Nanobody substitutions against a Thermoplasmatales DUF5611 protein

A loop proline, flanked by two acidic residues, was the landmark of this site on a DUF5611 domain-containing protein from Thermoplasmatales. The binder was a nanobody, numbered here sequentially rather than by an antibody scheme. All structures and binding outcomes were computed, not measured.

Target sequence: MVRDYPVKRNFKTDLETLLSKCRTYDPEANARDGHIFMSVPGLKRIEIYAEGKKIFVTTETDTGYREPEKTVKIYNALIEDLTGYSAKERKKMLTK

Starting nanobody: QVQLQESGGGLVQAGSSLRLACAATGSSGPITSMGWYRQAPGKQRGMVAIITILLLAKYADSVKGRFTISRDNAKNTVYLQMNSLKPEDTATYYCHARERTTRYGYVSEPDYWGQGTQVTVSS

A model of the two together, with the target as the first chain:
């Protein structure tokens, strides 16, 4: 699944900053060709890149993982760390 | 500069347990991950277990279910509980830490290695 997320004005989107934040979730997170590749419990593949003041995230679910509520918490924390917006703030942005 | 002090290695019989510890001192920023790698003679150094500052852990397949990594963030100390040891676990175990620092707005993530502690498992 591919999603895009806005990034707060004061948040840096350079590769090194993003990768450093990702490494607090997956110490084996790595970058190739400007894209970050990582995994967390429940998401066997996450690919992240930035363009402008947005990040673009592709995920592949680990369908054998049995604690999806933990996955959601970890993923939301990751996106908040990268963007500066909580899941609640992002939901408000999308509701009309 | 970060310095890593490992302890807890030794010679044990197969089926025994050991607990490794590694303390990090001298950091100027957070130690974002800590863990162990191991190297047996004639082999490449390979990951055993790593734990992040958020207490999220990864393990090599060969040690899952037998080894447990844990971390005390207040002490910058990581522990590896090694149960059901096998002769294949014989290696030098190296503590690894990654520091996150910021200079003039730029992020840097230097890696640090311990001197290694020997674990020998006899049959």
């Amino acid at each position: 699944m591919v999603r895009d997320y806005p990034v707060k004005r004061n948040f840096k989107t350079d590769l090194e900053t993003l990768l450093s934040k990702c490494r607090t979730y997956d110490p084996e997170a790595n970058a190739r060709d400007g894209h970050i590749f990582m995994s967390v419990p429940g998401l066997k593949r996450i690919e992240i890149y930035a363009e402008g003041k947005k990040i673009f995230v592709t995920t592949e679910t680990d369908t054998g993982y049995r604690e999806p509520e933990k996955t959601v918490k970890i993923y939301n924390a990751l996106i908040e760390d990268l963007t500066g917006y909580s899941a609640k703030e992002r939901k408000k942005m999308l509701t009309k | 500069q970060v310095q890593l002090q490992e302890s807890g290695g030794g010679l044990v019989q197969a089926g025994s347990s050991l607990r490794l510890a590694c303390a990090a001192t001298g950091s100027s920023g957070p130690i974002t991950s800590m863990g162990w790698y191991r190297q047996a003679p004639g082999k490449q150094r390979g990951m055993v277990a790593i734990i992040t500052i958020l207490l999220l852990a990864k393990y090599a397949d060969s040690v899952k279910g037998r080894f447990t990594i844990s971390r005390d963030n207040a002490k910058n100390t990581v522990y590896l509980q090694m149960n059901s040891l096998k002769p294949e676990d014989t290696a030098t175990y190296y503590c690894h830490a990654r520091e996150r620092t910021t200079r003039y707005g730029y992020v840097s993530e230097p890696d640090y290695w311990g001197q290694g502690t020997q674990v020998t498992v006899s049959s």

In the starting model, the binder's CDR2 lay across target Thr24, Tyr25 and that proline, Pro27, with its Lys58 pairing with target Asp26 and Glu28. CDR3 reached the target helix bearing Ser20 and Arg23. Every substitution was made on the binder, in the best design so far, the baseline.

Judged against the starting design, Val107Ile conferred diminished predicted binding. In CDR3, Val107 had grazed target Glu16, Thr17 and Ser20, whereas isoleucine brushed only Ser20. The extra carbon found no purchase on this polar surface, and small gains at target Pro27 and Glu28 apparently did not compensate. Valine stayed.

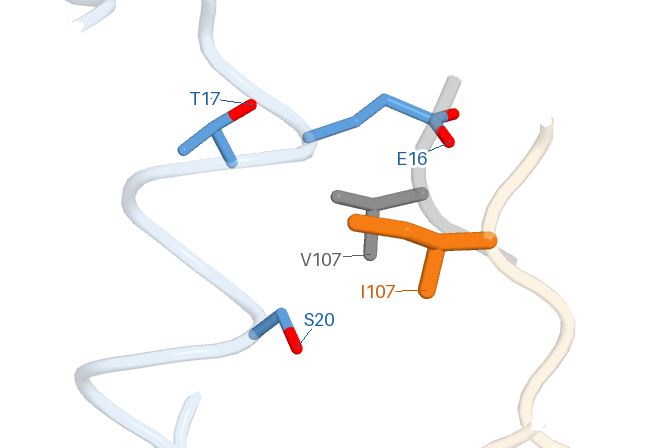
Val107Ile near target Glu16, Thr17 and Ser20, with the old side chain gray, the new one orange and target residues blue. The close-ups each come from a single predicted structure, whose polar contacts are dashed; the text counts only contacts that most of the models share.

The binder bearing Thr101Leu was predicted to hold the target better than the baseline, and replaced it. Neither side chain at this CDR3 position made a lasting contact with the target, so the interface did not explain the gain. An effect on the loop's own conformation was possible.

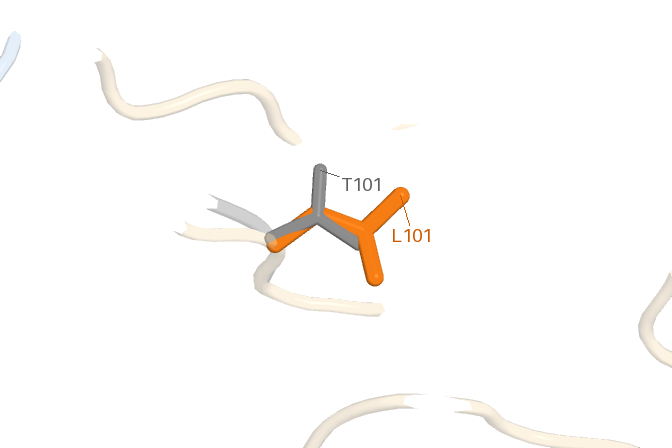
Thr101Leu, with no target residue close enough to be drawn.

Modelling Glu109Asp/Pro110Ala gave improved binding, and both were carried forward. The shorter acid kept its hydrogen bond to target Ser20 and its salt bridge with Arg23, while position 110 stayed off the target. Binder Tyr106 now met target Lys12 and Asp14, and binder Arg100 moved its hydrogen bond from Ser20 to Thr24, though binder Thr32 and Ile53 left Thr24. CDR3 seemed to have resettled, but neither substitution could be credited alone.

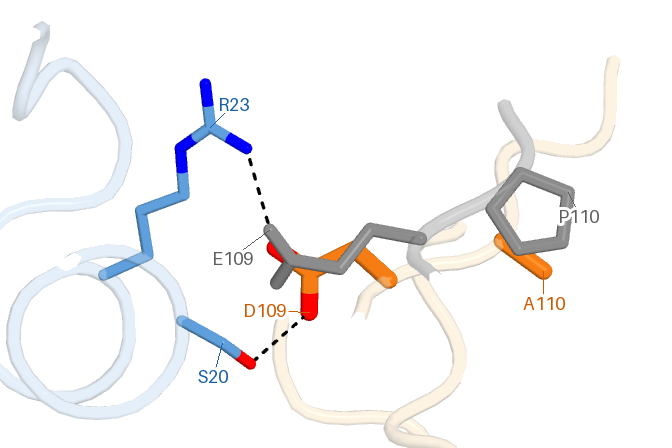
Glu109Asp/Pro110Ala with target Ser20 and Arg23.

With Arg103Tyr/Asp109Asn, predicted affinity increased, and this variant became the baseline. Position 103 had no sustained target contact either way. Asn109 gave up the salt bridge with target Arg23 and hydrogen-bonded to the backbone of Ser20. Binder Thr32, Ser33 and Ile50 gained contact with target Thr24, Pro27 and Glu28 respectively, while binder Thr52 and Leu54 left Thr24. Whichever substitution mattered, the salt bridge appeared dispensable.

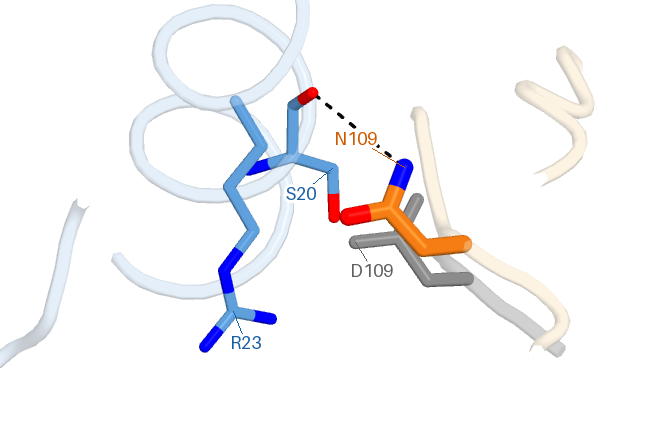
Asp109Asn with target Ser20 and Arg23.

Against that baseline, Thr52Lys/Arg100Tyr conferred greatly diminished predicted binding and was dropped. The variant could not be placed reliably on the target. Thr52 in CDR2 had rested against target Pro27, while Arg100 in CDR3 had lain along Lys21, hydrogen-bonded to Thr24 and paired with Asp81. Tyrosine could not supply that salt bridge, and lysine may have crowded the proline; either might have been responsible.

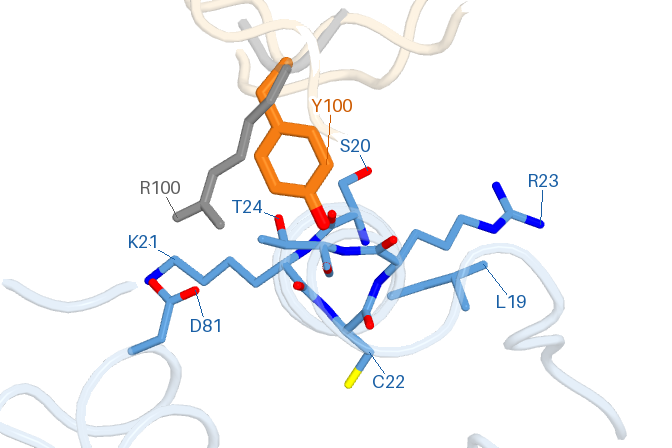
Arg100Tyr laid onto the earlier design's pose, with target residues including Lys21, Thr24 and Asp81.

The binder bearing Thr52Asn/Val107Glu was expected to bind worse than the baseline, and was set aside. Asn52 stayed against target Pro27 and added hydrogen bonds to the backbone of Thr24 and Tyr25. Val107 by now lay against target Thr17, Ser20 and Lys21, its backbone bonded to the first two; glutamate lost Ser20, although binder Ser108 picked up a bond there. New hydrogen bonds did not guarantee a gain, and the cost could not be assigned to one substitution.

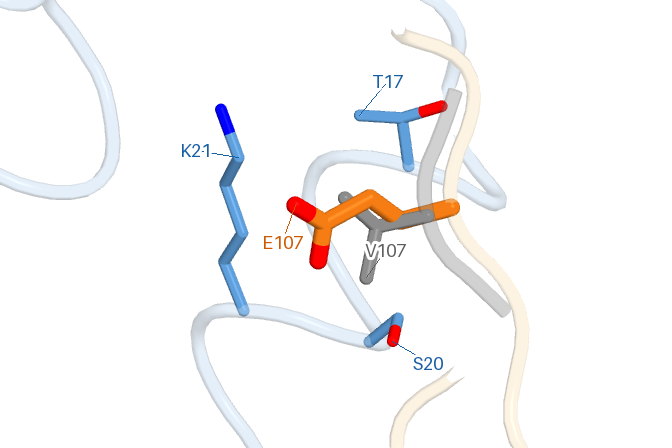
Val107Glu with target Thr17, Ser20 and Lys21.

For Ser33Arg/Leu54Phe, the calculation gave severely impaired binding, and the baseline stood. No dependable complex emerged. Ser33 in CDR1 had touched target Pro27, and Leu54 in CDR2 had leaned on Tyr25. Both replacements were larger, so crowding at one or both positions was a reasonable guess.

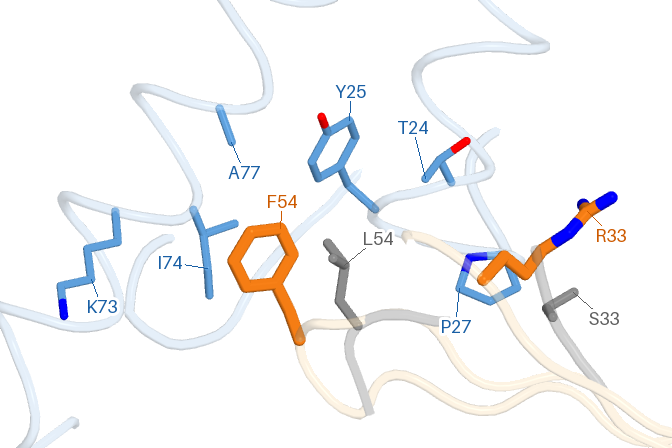
Ser33Arg/Leu54Phe with target residues including Tyr25 and Pro27.

With Leu56Gly, predicted affinity fell far below the baseline, so leucine stayed. This CDR2 side chain had covered target Pro41 and Ile74, and glycine offered them nothing. The binder shifted, its Leu55 moving onto that patch and Tyr25, while its Ser33, Ile50 and Arg98 lost contacts with target Pro27, Glu28 and Arg23. Covering the hydrophobic patch from next door apparently pulled the rest out of register.

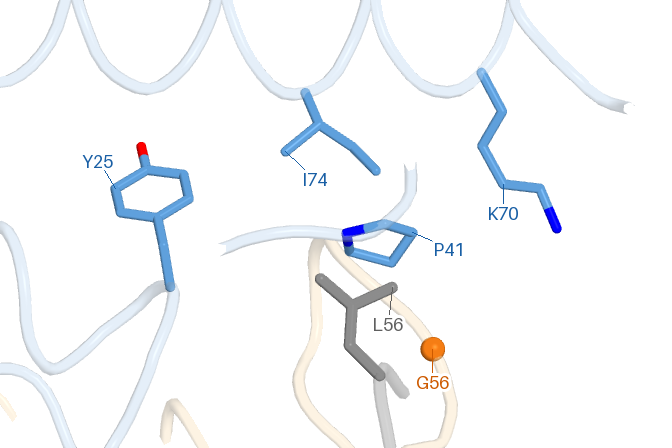
Leu56Gly with target Tyr25, Pro41, Lys70 and Ile74.

Compared with the baseline, Leu56Phe conferred essentially no change in predicted binding and was not adopted. Phenylalanine covered target Pro41 and Ile74 as leucine had. The patch seemed to want a substantial hydrophobic side chain without preferring an aromatic one.

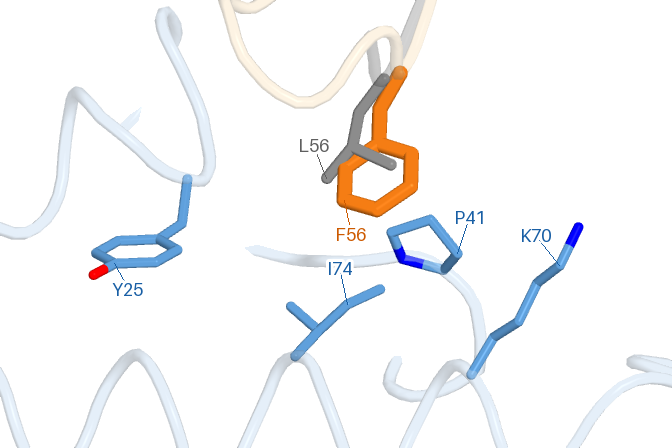
Leu56Phe with target Tyr25, Pro41, Lys70 and Ile74.

The binder bearing Ile50Val was predicted to bind about as well as the baseline, which was kept. The smaller CDR2 side chain still met target Pro27 but no longer reached Glu28, and binder Lys58 also lost its salt bridge there. Binder Thr52 regained target Thr24. Contact with Glu28 looked negotiable.

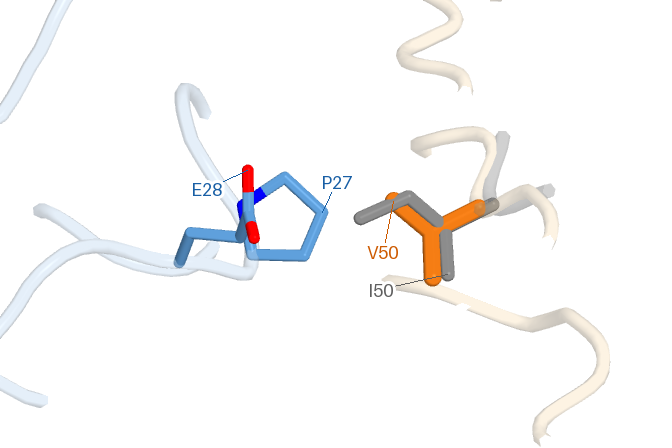
Ile50Val with target Pro27 and Glu28.

Modelling Ser108Asn gave practically unaltered binding, and serine remained. Ser108 in CDR3 had only skimmed target Glu16 and Ser20. Asparagine sat more fully against Glu16, but binder Asn109 lost its bond to the Ser20 backbone, perhaps an even trade.

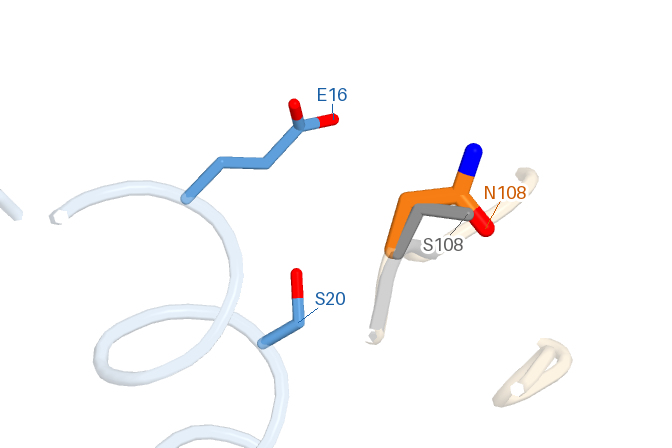
Ser108Asn with target Glu16 and Ser20.

With Ser33Thr/Thr52Ser, predicted affinity roughly matched the baseline, and neither was kept. One position gained a methyl group and the other lost one, and both still touched target Pro27. Binder Leu56 slipped off target Ile74 and Asn109 lost its Ser20 backbone bond, while Lys58 drew closer to Glu28. Small hydroxyl-bearing residues seemed acceptable beside the proline, at least in this combination.

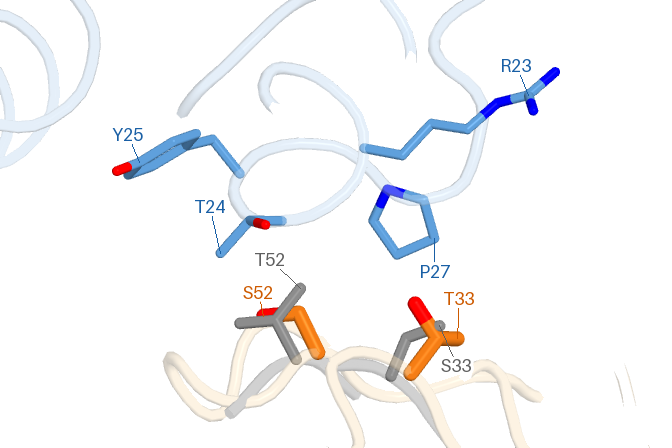
Ser33Thr/Thr52Ser with target Arg23, Thr24, Tyr25 and Pro27.

Relative to the baseline, Tyr104Arg/Asn109Phe conferred sharply diminished predicted binding and was discarded. The model found no convincing placement. Tyr104 in CDR3 had just reached target Lys12, where arginine might be repelled. Phenylalanine at 109 brought bulk and could not reproduce asparagine's side-chain hydrogen bonding near target Ser20. The two effects were not separated.

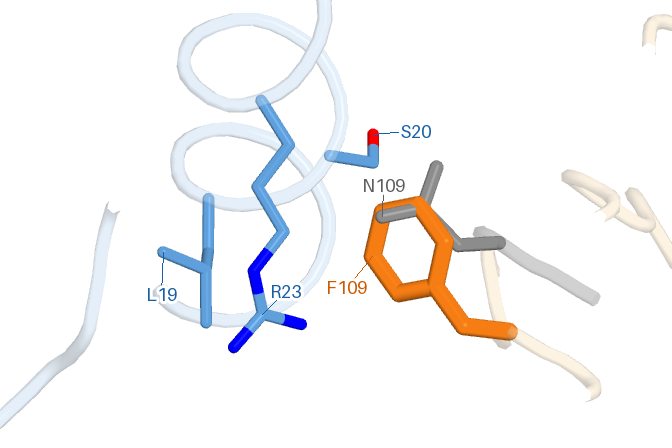
Asn109Phe with target Leu19, Ser20 and Arg23.

The binder bearing Ser108Arg was expected to bind much like the baseline, which stayed. Where serine had made only glancing contact, arginine formed a salt bridge with target Asp14, lay against Glu16 and hydrogen-bonded to Thr17. Such polar contacts may barely repay the cost of displacing water and ordering a long side chain.

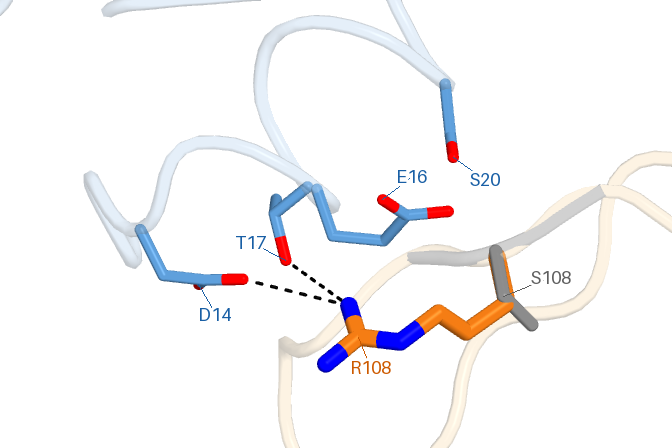
Ser108Arg with target Asp14, Glu16, Thr17 and Ser20.

For Ser108Thr, computed binding was about unaltered, and the substitution was not retained. Threonine made firmer contact with target Glu16 than serine had, but as with asparagine and arginine, reaching that residue brought no evident benefit.

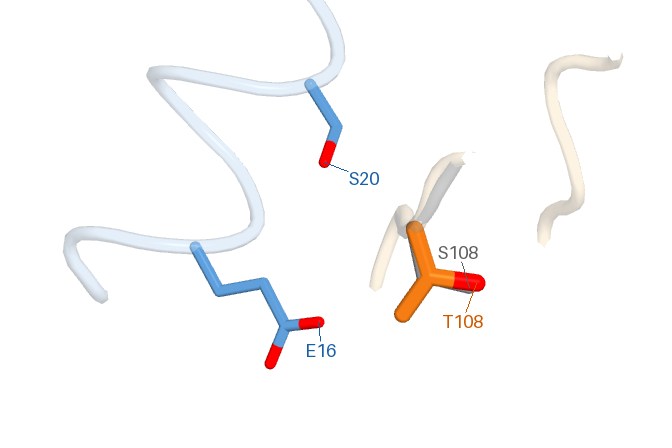
Ser108Thr with target Glu16 and Ser20.

With Thr52Met, predicted affinity dropped far below the baseline, and threonine stayed. Methionine kept contact with target Pro27 and added Tyr25, while binder Lys58 lost its salt bridge with Glu28. That bridge had also gone with Ile50Val, harmlessly, so the contacts explained little. Limited room at position 52 was the likelier cause, consistent with the lysine, asparagine and serine variants.

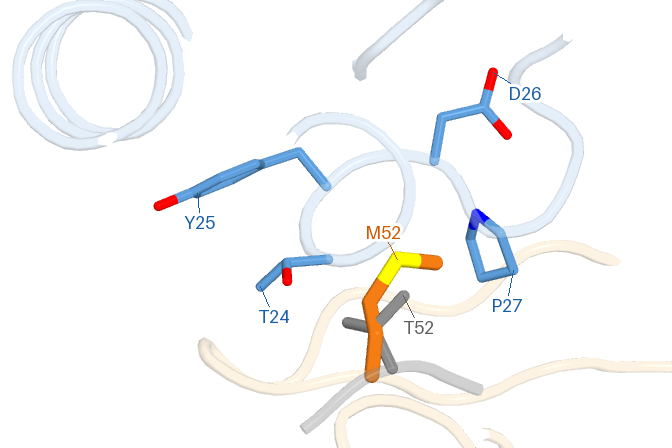
Thr52Met with target Thr24, Tyr25, Asp26 and Pro27.

Judged against the baseline, Ile50Arg conferred no appreciable change in predicted binding and was not carried forward. Arginine preserved isoleucine's contact with target Pro27 and formed salt bridges with Asp26 and Glu28. However, binder Lys58 lost Asp26, and binder Arg98 no longer lay against target Arg23. The new charge seemed partly to duplicate the lysine's role.

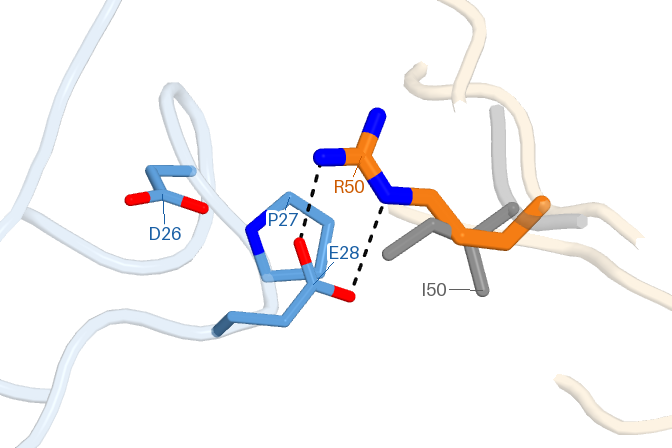
Ile50Arg with target Asp26, Pro27 and Glu28.

The binder bearing Lys58Pro/Ser108Arg was predicted to bind far worse than the baseline, and was dropped. Lys58 had paired with target Asp26 and Glu28 and hydrogen-bonded to Ser39; proline did none of this, and the binder shifted. Arg108 paired with target Glu16. Since Ser108Arg alone had been neutral, Lys58Pro was the probable cause, through lost charge pairing, a distorted backbone or both.

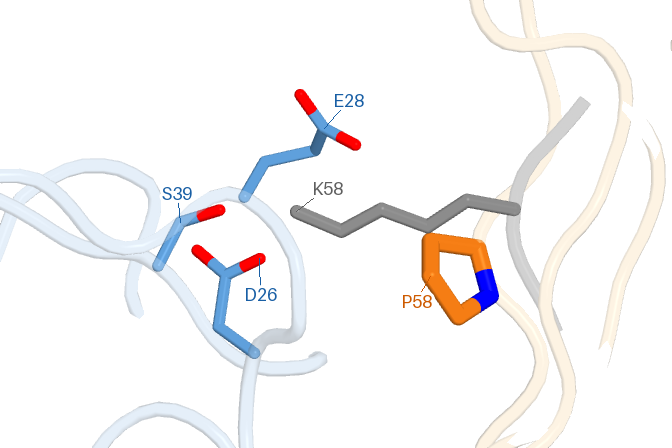
Lys58Pro with target Asp26, Glu28 and Ser39.

Modelling Tyr104Phe/Tyr106Arg gave nearly unaltered binding, and the baseline remained. Phe104 brushed target Lys12 as tyrosine had. Arg106 kept contact with Lys12 and turned tyrosine's contact with Asp14 into a salt bridge, a benefit perhaps offset by the nearby lysine's like charge.

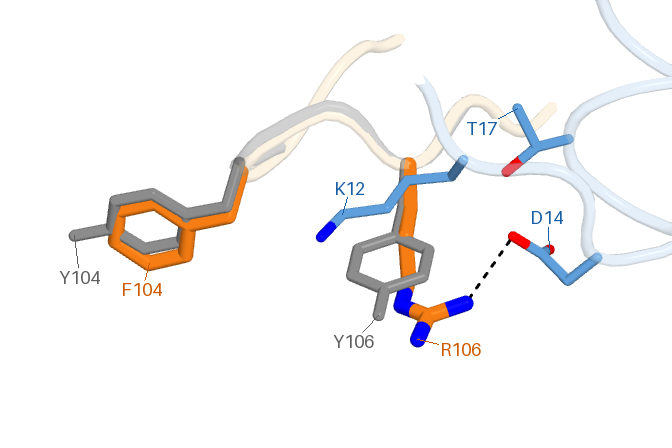
Tyr104Phe/Tyr106Arg with target Lys12, Asp14 and Thr17.

The best design overall was therefore Thr101Leu/Arg103Tyr/Glu109Asn/Pro110Ala, with a confidently modelled interface and far better predicted binding than the start. All four substitutions lay in CDR3, and only position 109 contacted the target, which suggested that the gains came partly from how the loop sat.

Final nanobody: QVQLQESGGGLVQAGSSLRLACAATGSSGPITSMGWYRQAPGKQRGMVAIITILLLAKYADSVKGRFTISRDNAKNTVYLQMNSLKPEDTATYYCHARERLTYYGYVSNADYWGQGTQVTVSS

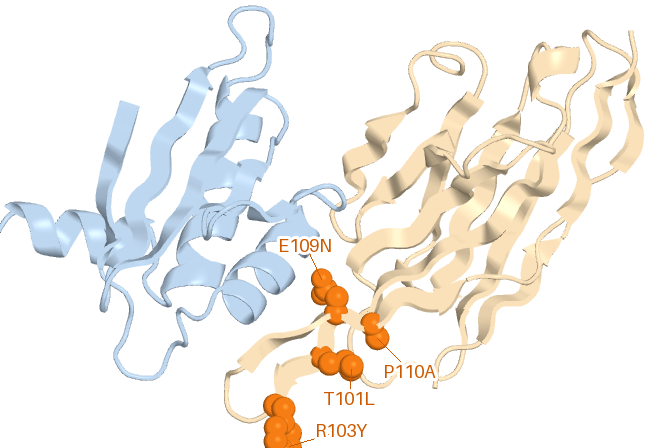
The final complex, with the target pale blue, the binder pale orange and side chains differing from the start as orange spheres.

The predictions favored a binder that fitted closely around target Pro27, with small residues at binder positions 33 and 52, although position 50 accepted isoleucine, valine or arginine. They favored leucine or phenylalanine at 56 over target Pro41 and Ile74, and lysine at 58 facing Asp26 and Glu28. Along the target helix, the preferred design had Val107 against Thr17, Ser20 and Lys21, and Asn109 bonded to Ser20. It also retained Leu54 on target Tyr25, Arg98 at the Pro27 backbone and Arg100 paired with Asp81, though none of these was tested alone.

The predictions argued against a long side chain at 52, glycine at 56, proline at 58 and isoleucine at 107, and less certainly against bulk at 33, 54 or 109. Extra salt bridges from 50, 106 or 108 brought no predicted advantage.